# Designing a minibinder against flavin reductase

A helical tryptophan offers its broad ring at this site on flavin reductase from Alphaproteobacteria, the target of a 75-residue minibinder. All structures and outcomes here are computed, and no binding has been measured.

Target: MPTSFSTIDPKVFWRILGMRAIGGAVVTARGPDGDAGFLALSVTHLTQNPPTLMLSIGKSTSALSAVRASGHFAVNYLPSSFSGLADVFGGRTALKGSDRFADGQWHQLLTGAPILRGAIGAMECRVVEEIERYDSVIVIGEIVNWTFDEGSRPLIYFSGRTLD

Starting binder: GPPAFDPDDINESLYDLRAKELLALFQASDLDSAHFAPGSPALKLMEFAIASAVDEGDDEVAAALREQLEERRRR

This is the structural model for those sequences.
């Protein structure tokens, strides 16, 4: 019989993943019950042709229903000065649901997904495919709109902490 | 104290925290036994936090987390 590999425990898994520096991103969508979003650690490109990204969303993540219902989402890259917003969308505060979307802080461009005022960059995506795996959904999105603010310093995570 | 975390929408970035930071989050919360039902997100996070404290060699934090779990489950 073949030898199996040992399963890495969850603490080791997250410790290892924390060794890659990751720009802070808030993924947002507008659903029938209001605006939703979450701090995302898995946003990455898939291919430039067509211009496509992918991310994973946990099945229990509240924003998943808004992404599915609207068929769109935005990726908002955070400036370093917005660590408080990352705490909110990272679930480190008591703010919930649409209460996390302060008036005047967000606007809409092409898709209706909330776009952060002051983001260092944002992309709007049309959902092209969803793949359910384990406790998560892989979401593949074609980029249909974008904004840039190249003068801002990014918020960076490393080993579970922000870098200055 | 400061506001607690959202037990109904656990963000994966919480799993990047150290055990002491997770202890502080639970201590600041007003979670009760319903939030710690079998299979609940808060229970999974608590079990992760206890395991992390043990791996870090922080027996005091591990004990405090276990005490938090027992206290919350009695409500």
């Amino acid at each position: 019989m073949p030898t199996s590999f040992s399963t890495i425990d969850p603490k080791v898994f997250w410790r290892i993943l924390g060794m890659r520096a990751i720009g802070g991103a808030v993924v947002t969508a507008r659903g029938p019950d209001g605006d939703a979003g979450f701090l995302a650690l898995s946003v990455t490109h898939l291919t430039q042709n067509p211009p496509t990204l992918m991310l994973s969303i946990g099945k229990s993540t509240s924003a998943l229903s808004a992404v599915r219902a609207s068929g769109h989402f935005a990726v908002n890259y955070l400036p370093s000065s917005f660590s408080g917003l990352a705490d909110v969308f990272g679930g480190r505060t008591a703010l919930k649901g649409s209460d996390r979307f302060a008036d005047g802080q967000w606007h809409q461009l092409l898709t209706g997904a909330p776009i952060l005022r002051g983001a260092i960059g944002a992309m709007e995506c049309r959902v092209v495919e969803e793949i359910e795996r384990y406790d998560s959904v892989i979401v593949i999105g074609e980029i249909v709109n974008w904004t840039f603010d190249e003068g801002s310093r990014p918020l960076i995570y490393f080993s579970g902490r922000t870098l200055d | 104290g400061p506001p607690a975390f959202d037990p109904d929408d656990i963000n994966e970035s919480l799993y990047d925290l150290r055990a002491k930071e997770l202890l502080a989050l639970f201590q600041a919360s007003d979670l009760d036994s319903a939030h710690f039902a079998p299979g609940s997100p808060a229970l999974k996070l608590m079990e992760f936090a206890i395991a992390s404290a043990v791996d870090e060699g922080d027996d005091e934090v591990a004990a405090a987390l276990r005490e938090q779990l027992e206290e919350r489950r009695r409500r």

Each design mutates the reference, the best binder so far. Residues belong to the binder unless marked as the target's.

## Design 1

Problem: Loop residue P3 grazes target R92 and A94, while F48 in helix 3 rests against target P10, K11 and W14. How do P3G and F48R affect recognition?

Solution: Predicted recognition suffers. G3 only brushes target R92, and R48 retains just target K11. Arginine probably replaces the ring poorly on this partly nonpolar, positively charged patch.

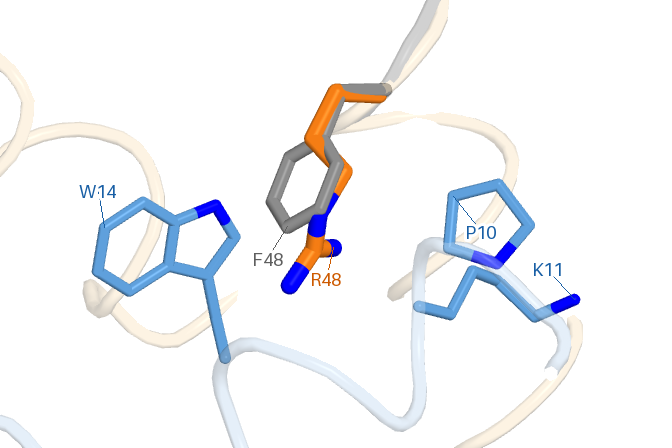
F48R beside target P10, K11 and W14, with the old side chain gray, the new orange and target residues blue. Only one of the repeated predictions is pictured each time, with dashes for its possible hydrogen bonds; the text follows the consensus of the predictions, so the two can differ.

## Design 2

Problem: Loop residue A4 shares a backbone hydrogen bond with target A94, and D16 in helix 1 contacts target G160. Would you keep A4G with D16Y?

Solution: Keep them; predicted binding improves, and this becomes the reference. G4 bonds to target T93, while Y16 spans target W14, G18, L41 and G160. The ring plausibly buries more nonpolar surface, though neither mutation is tested alone.

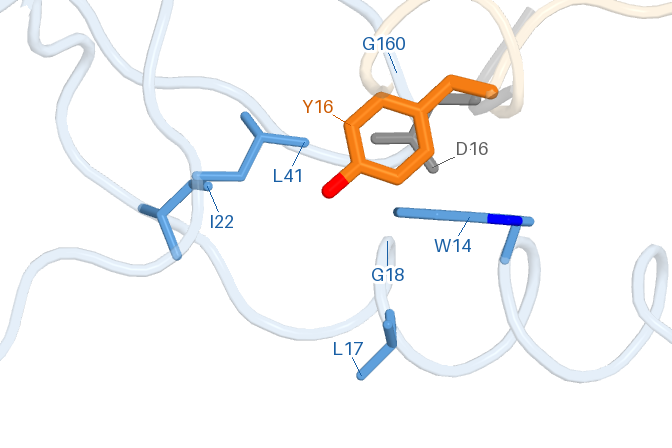
D16Y among target W14, G18, L41 and G160.

## Design 3

Problem: G4 bonds to target T93. Loop residue N11 hydrogen-bonds to the backbone of target L39 and F89. What consequence do G4D and N11D have?

Solution: Predicted binding becomes far weaker, with no reliable placement of the binder. Aspartate lacks asparagine's hydrogen-bond donor, which the target backbone may require.

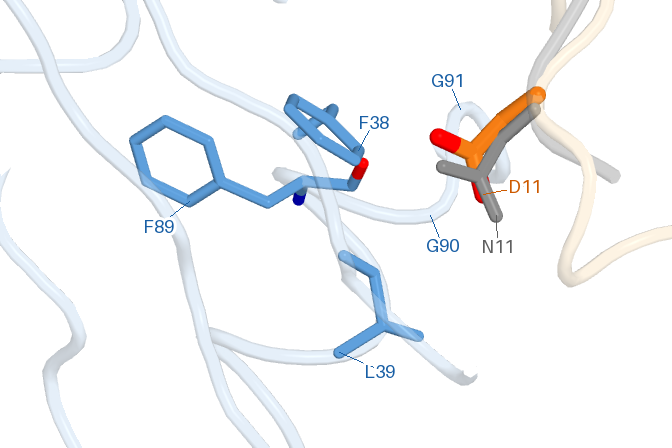
N11D near target L39, F89 and G90.

## Design 4

Problem: In the loops, P2 shares a backbone bond with target A94, and L17 brushes target R92. Would P2V and L17K be worth keeping?

Solution: No, modelled binding declines sharply, and the complex becomes uncertain. Lysine may be repelled by target R92, although P2V could also contribute.

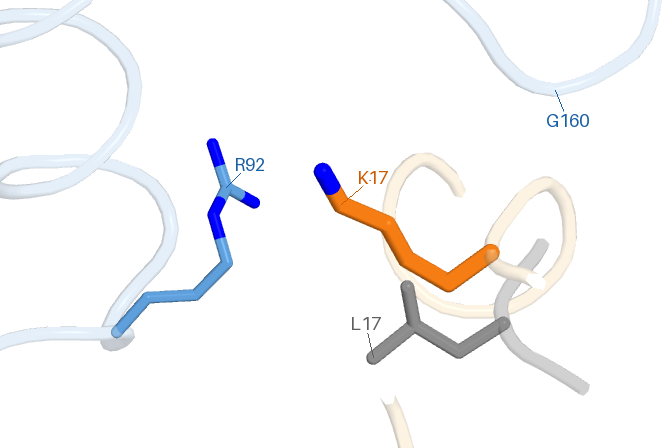
L17K near target R92 and G160.

## Design 5

Problem: Loop residue D8 grazes target S60, and E12 in helix 1 lies against target W14 and L41. Rate D8G with E12W: helps, hurts or neutral?

Solution: It hurts predicted binding. G8 has no lasting contact, W12 meets target W14 and D135, and D55 loses its salt bridge to target K11. Extra bulk or a looser loop may unsettle the fit.

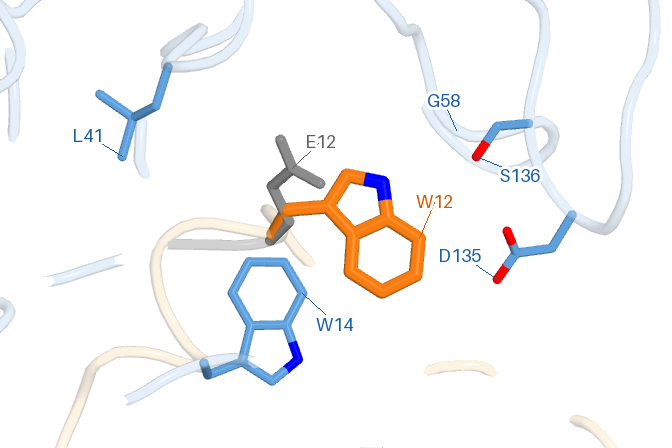
E12W beside target W14, L41 and D135.

## Design 6

Problem: In helix 1, L14 leans on target R92 and Y15 on target W14. What do L14Y and Y15D do to recognition?

Solution: Predicted recognition suffers badly, and no convincing arrangement emerges. Replacing a ring with a charge beside tryptophan is a plausible cause, as is crowding by Y14.

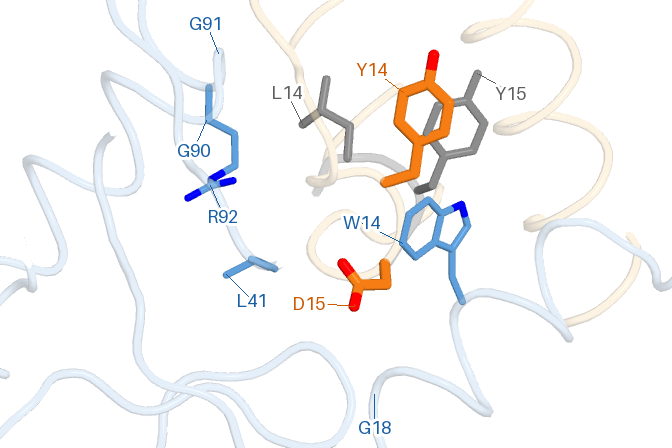
L14Y and Y15D near target W14 and R92.

## Design 7

Problem: E12 contacts target W14 and L41, while E56 in helix 3 skims target K11. Would you keep E12L with E56Y?

Solution: Drop them; expected binding falls steeply. The binder has no dependable position, so contacts cannot explain the loss, though both mutations remove a negative charge.

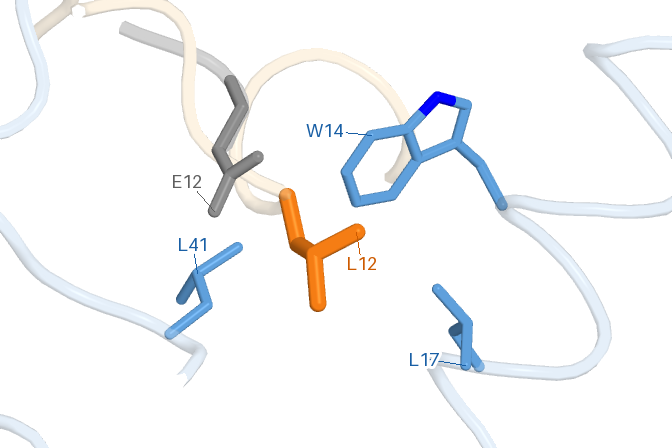
E12L, overlaid on the earlier pose, near target W14, L17 and L41.

## Design 8

Problem: G4 bonds to the backbone of target T93, and N11 to that of target L39 and F89. What follows from G4L and N11D?

Solution: Computed binding becomes much weaker, without a trustworthy pose. N11D is shared with design 3 and is the likelier cause, although both designs also replace G4.

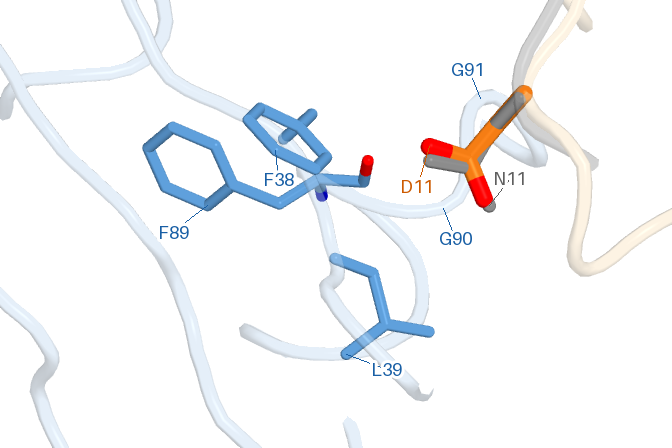
N11D beside target F38, L39 and F89.

## Design 9

Problem: E12 rests on target W14 and L41, and L14 on target R92. Are E12D and L14I worth adopting?

Solution: Not especially; predicted binding barely changes, so the reference stays. D12 retains target W14, and I14 grazes target G91 and R92. Preserving charge and hydrophobicity probably softens both changes.

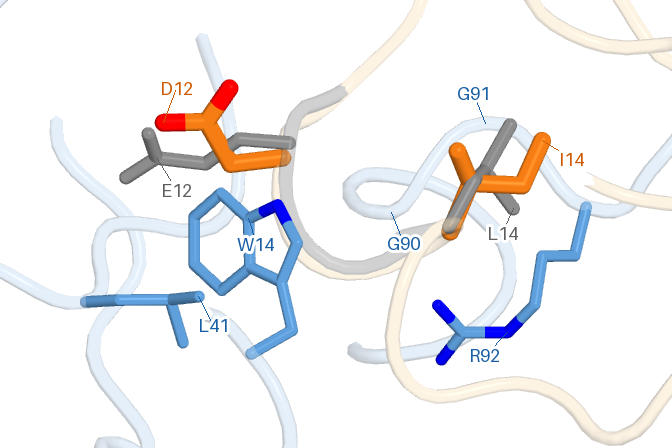
E12D and L14I near target W14, L41, G91 and R92.

## Design 10

Problem: At the N-terminus, G1 has no stable contact, and P2 shares a backbone bond with target A94. Does G1Y with P2E help, hurt or do neither?

Solution: It helps predicted binding and becomes the reference. Y1 nestles against target G84, V88, T93 and L95, while E2 preserves the backbone bond. Covering this largely nonpolar patch likely contributes, though E2 may share the credit.

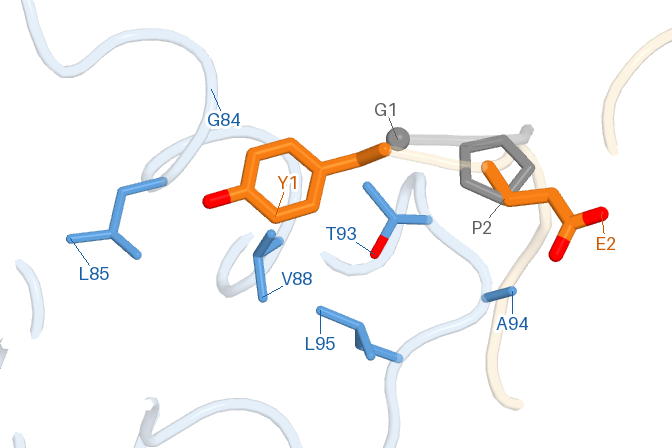
G1Y and P2E beside target G84, V88, T93, A94 and L95.

## Design 11

Problem: E12 contacts target W14, and L25 in helix 2 lightly touches target R92. How does recognition respond to E12R and L25D?

Solution: It suffers greatly in the prediction, leaving the binder's placement unresolved. Charge reversal at position 12 is a possible cause, but L25D cannot be excluded.

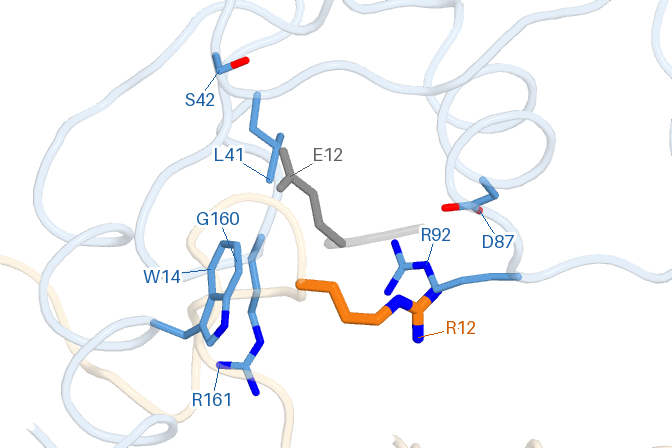
E12R, overlaid on the earlier pose, with target W14, L41 and R92.

## Design 12

Problem: Y1 covers target G84, V88, T93 and L95, and G4 bonds to target T93. Keep or drop Y1D with G4D?

Solution: Drop them; predicted binding suffers. D1 leaves the patch and E2 loses its bond to target A94, while D4 holds its backbone bond. This suggests that losing the ring is the main cost.

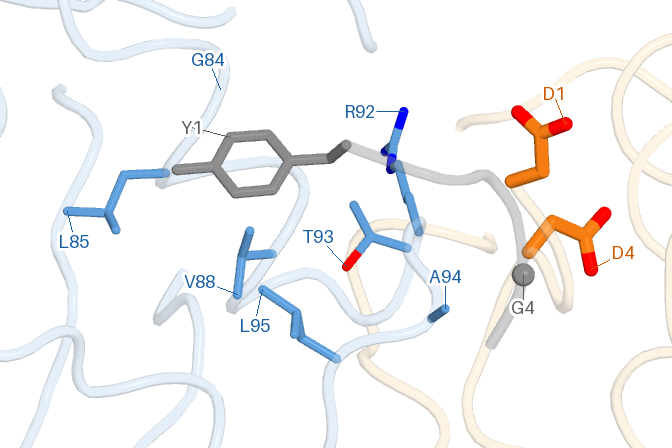
Y1D and G4D near target V88, T93, A94 and L95.

## Design 13

Problem: E2 bonds through its backbone to target A94, and E12 sits against target W14. What consequence do E2L and E12S have?

Solution: Modelled binding becomes far weaker. Both contacts survive, but N11 loses its bond to target F89, and D55 its salt bridge to target K11. Removing two acids may act indirectly; the local contacts do not explain so large a loss.

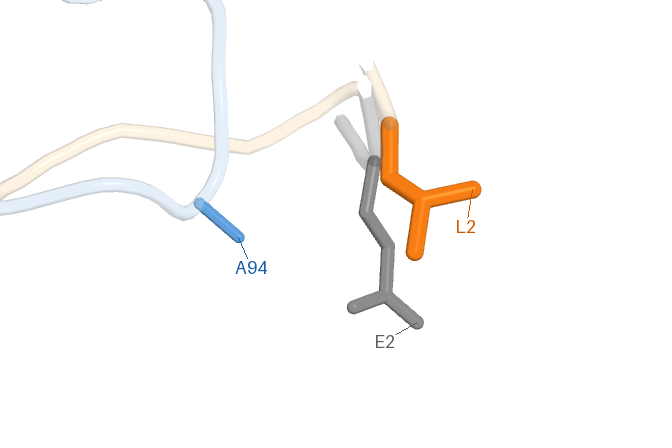
E2L beside target A94.

## Design 14

Problem: L17 and L25 both brush target R92. Would L17F and L25Y be worth keeping?

Solution: No, predicted binding declines. The binder adopts a different pose, with F17 on target L39 and Y25 skimming target G90, G91 and R92. The rings may be too bulky for the previous arrangement.

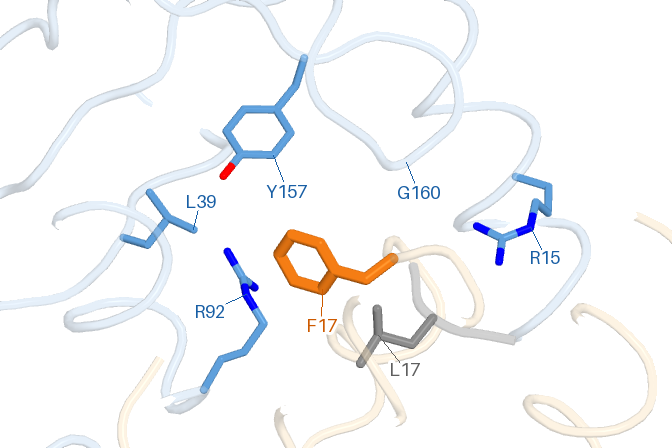
L17F with target L39 and R92.

## Design 15

Problem: E21 in helix 2 has no persistent contact, and P41 in helix 3 grazes target S60. Rate E21P with P41A: helps, hurts or neutral?

Solution: It hurts predicted binding severely. Neither new residue holds a contact, and the pose shifts. Proline lacks a backbone hydrogen-bond donor and may distort helix 2.

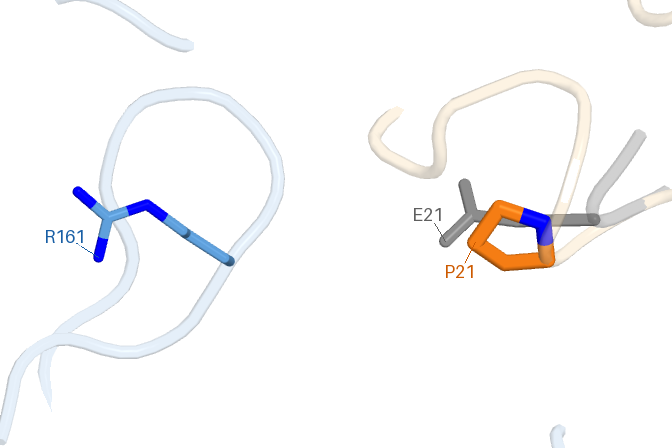
E21P near target R161.

## Design 16

Problem: S13 in helix 1 touches target L41, and P41 skims target S60. How do S13T and P41H affect recognition?

Solution: Predicted recognition looks essentially the same, and the reference stays. T13 reaches target L39 as well as L41, and H41 settles against target S60. These additions apparently count for little.

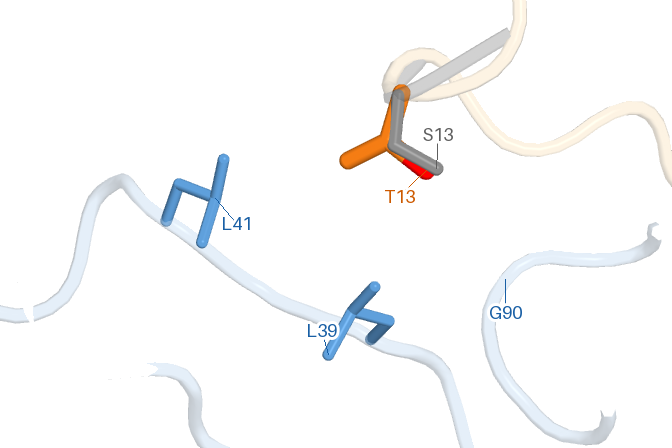
S13T beside target L39, L41 and G90.

## Design 17

Problem: Loop residue R18 lies near target R15, and loop residue F36 makes no regular contact. Would you keep R18E with F36L?

Solution: Keep them; predicted binding improves, making this the reference. E18 just reaches target R161, and L36 still lacks a lasting contact. Relief of repulsion between the arginines is a likely reason, though F36L may also matter.

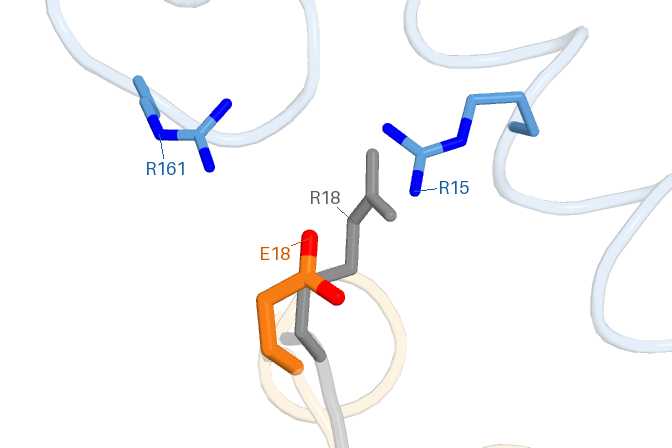
R18E near target R15 and R161.

## Design 18

Problem: D55 in helix 3 forms a salt bridge with target K11, while Q68 in helix 4 has no consistent contact. What consequence do D55K and Q68E have?

Solution: Hardly any; predicted binding is about the same, and the reference stays. K55 meets target D9, while E18 now pairs with target K11, perhaps compensating for the lost bridge.

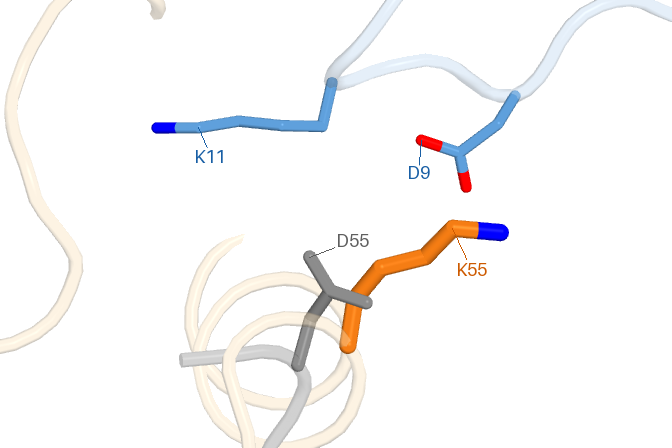
D55K beside target D9 and K11.

## The final binder

Design 17 is the best overall, carrying G1Y, P2E, A4G, D16Y, R18E and F36L. Its predicted binding is far better than the starting binder's, and its interface is modelled with confidence.

Final sequence: YEPGFDPDDINESLYYLEAKELLALFQASDLDSAHLAPGSPALKLMEFAIASAVDEGDDEVAAALREQLEERRRR

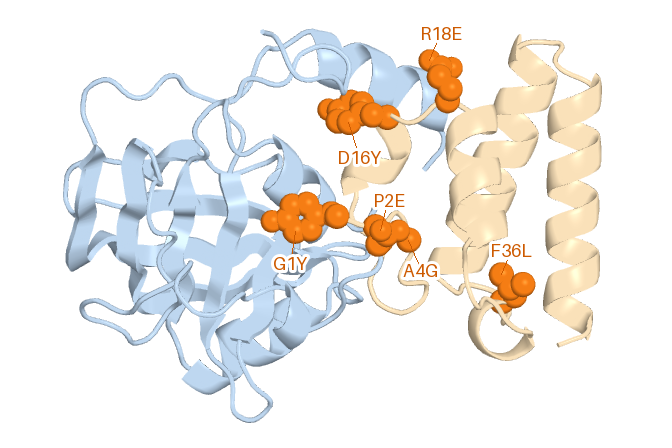
The final complex, with the target pale blue, the binder pale orange and side chains that differ from the start as orange spheres.

## What this target wants

The predictions favor aromatic rings on two patches: Y1 against target V88 and L95, and Y15 and Y16 around target W14, with F48 nearby on target P10 and K11. They also favor an amide at position 11 for the backbone of target L39 and F89, an acid at 12, and aliphatic side chains at 14, 17 and 25 around target R92. Positions 2 and 4 bond through their backbones, and glutamate appears to suit position 18 better than arginine.

They disfavor replacing the interface rings with charged residues, placing positive charges near target arginines, and putting proline in helix 2. Because the mutations come in pairs, each single-position preference remains an inference.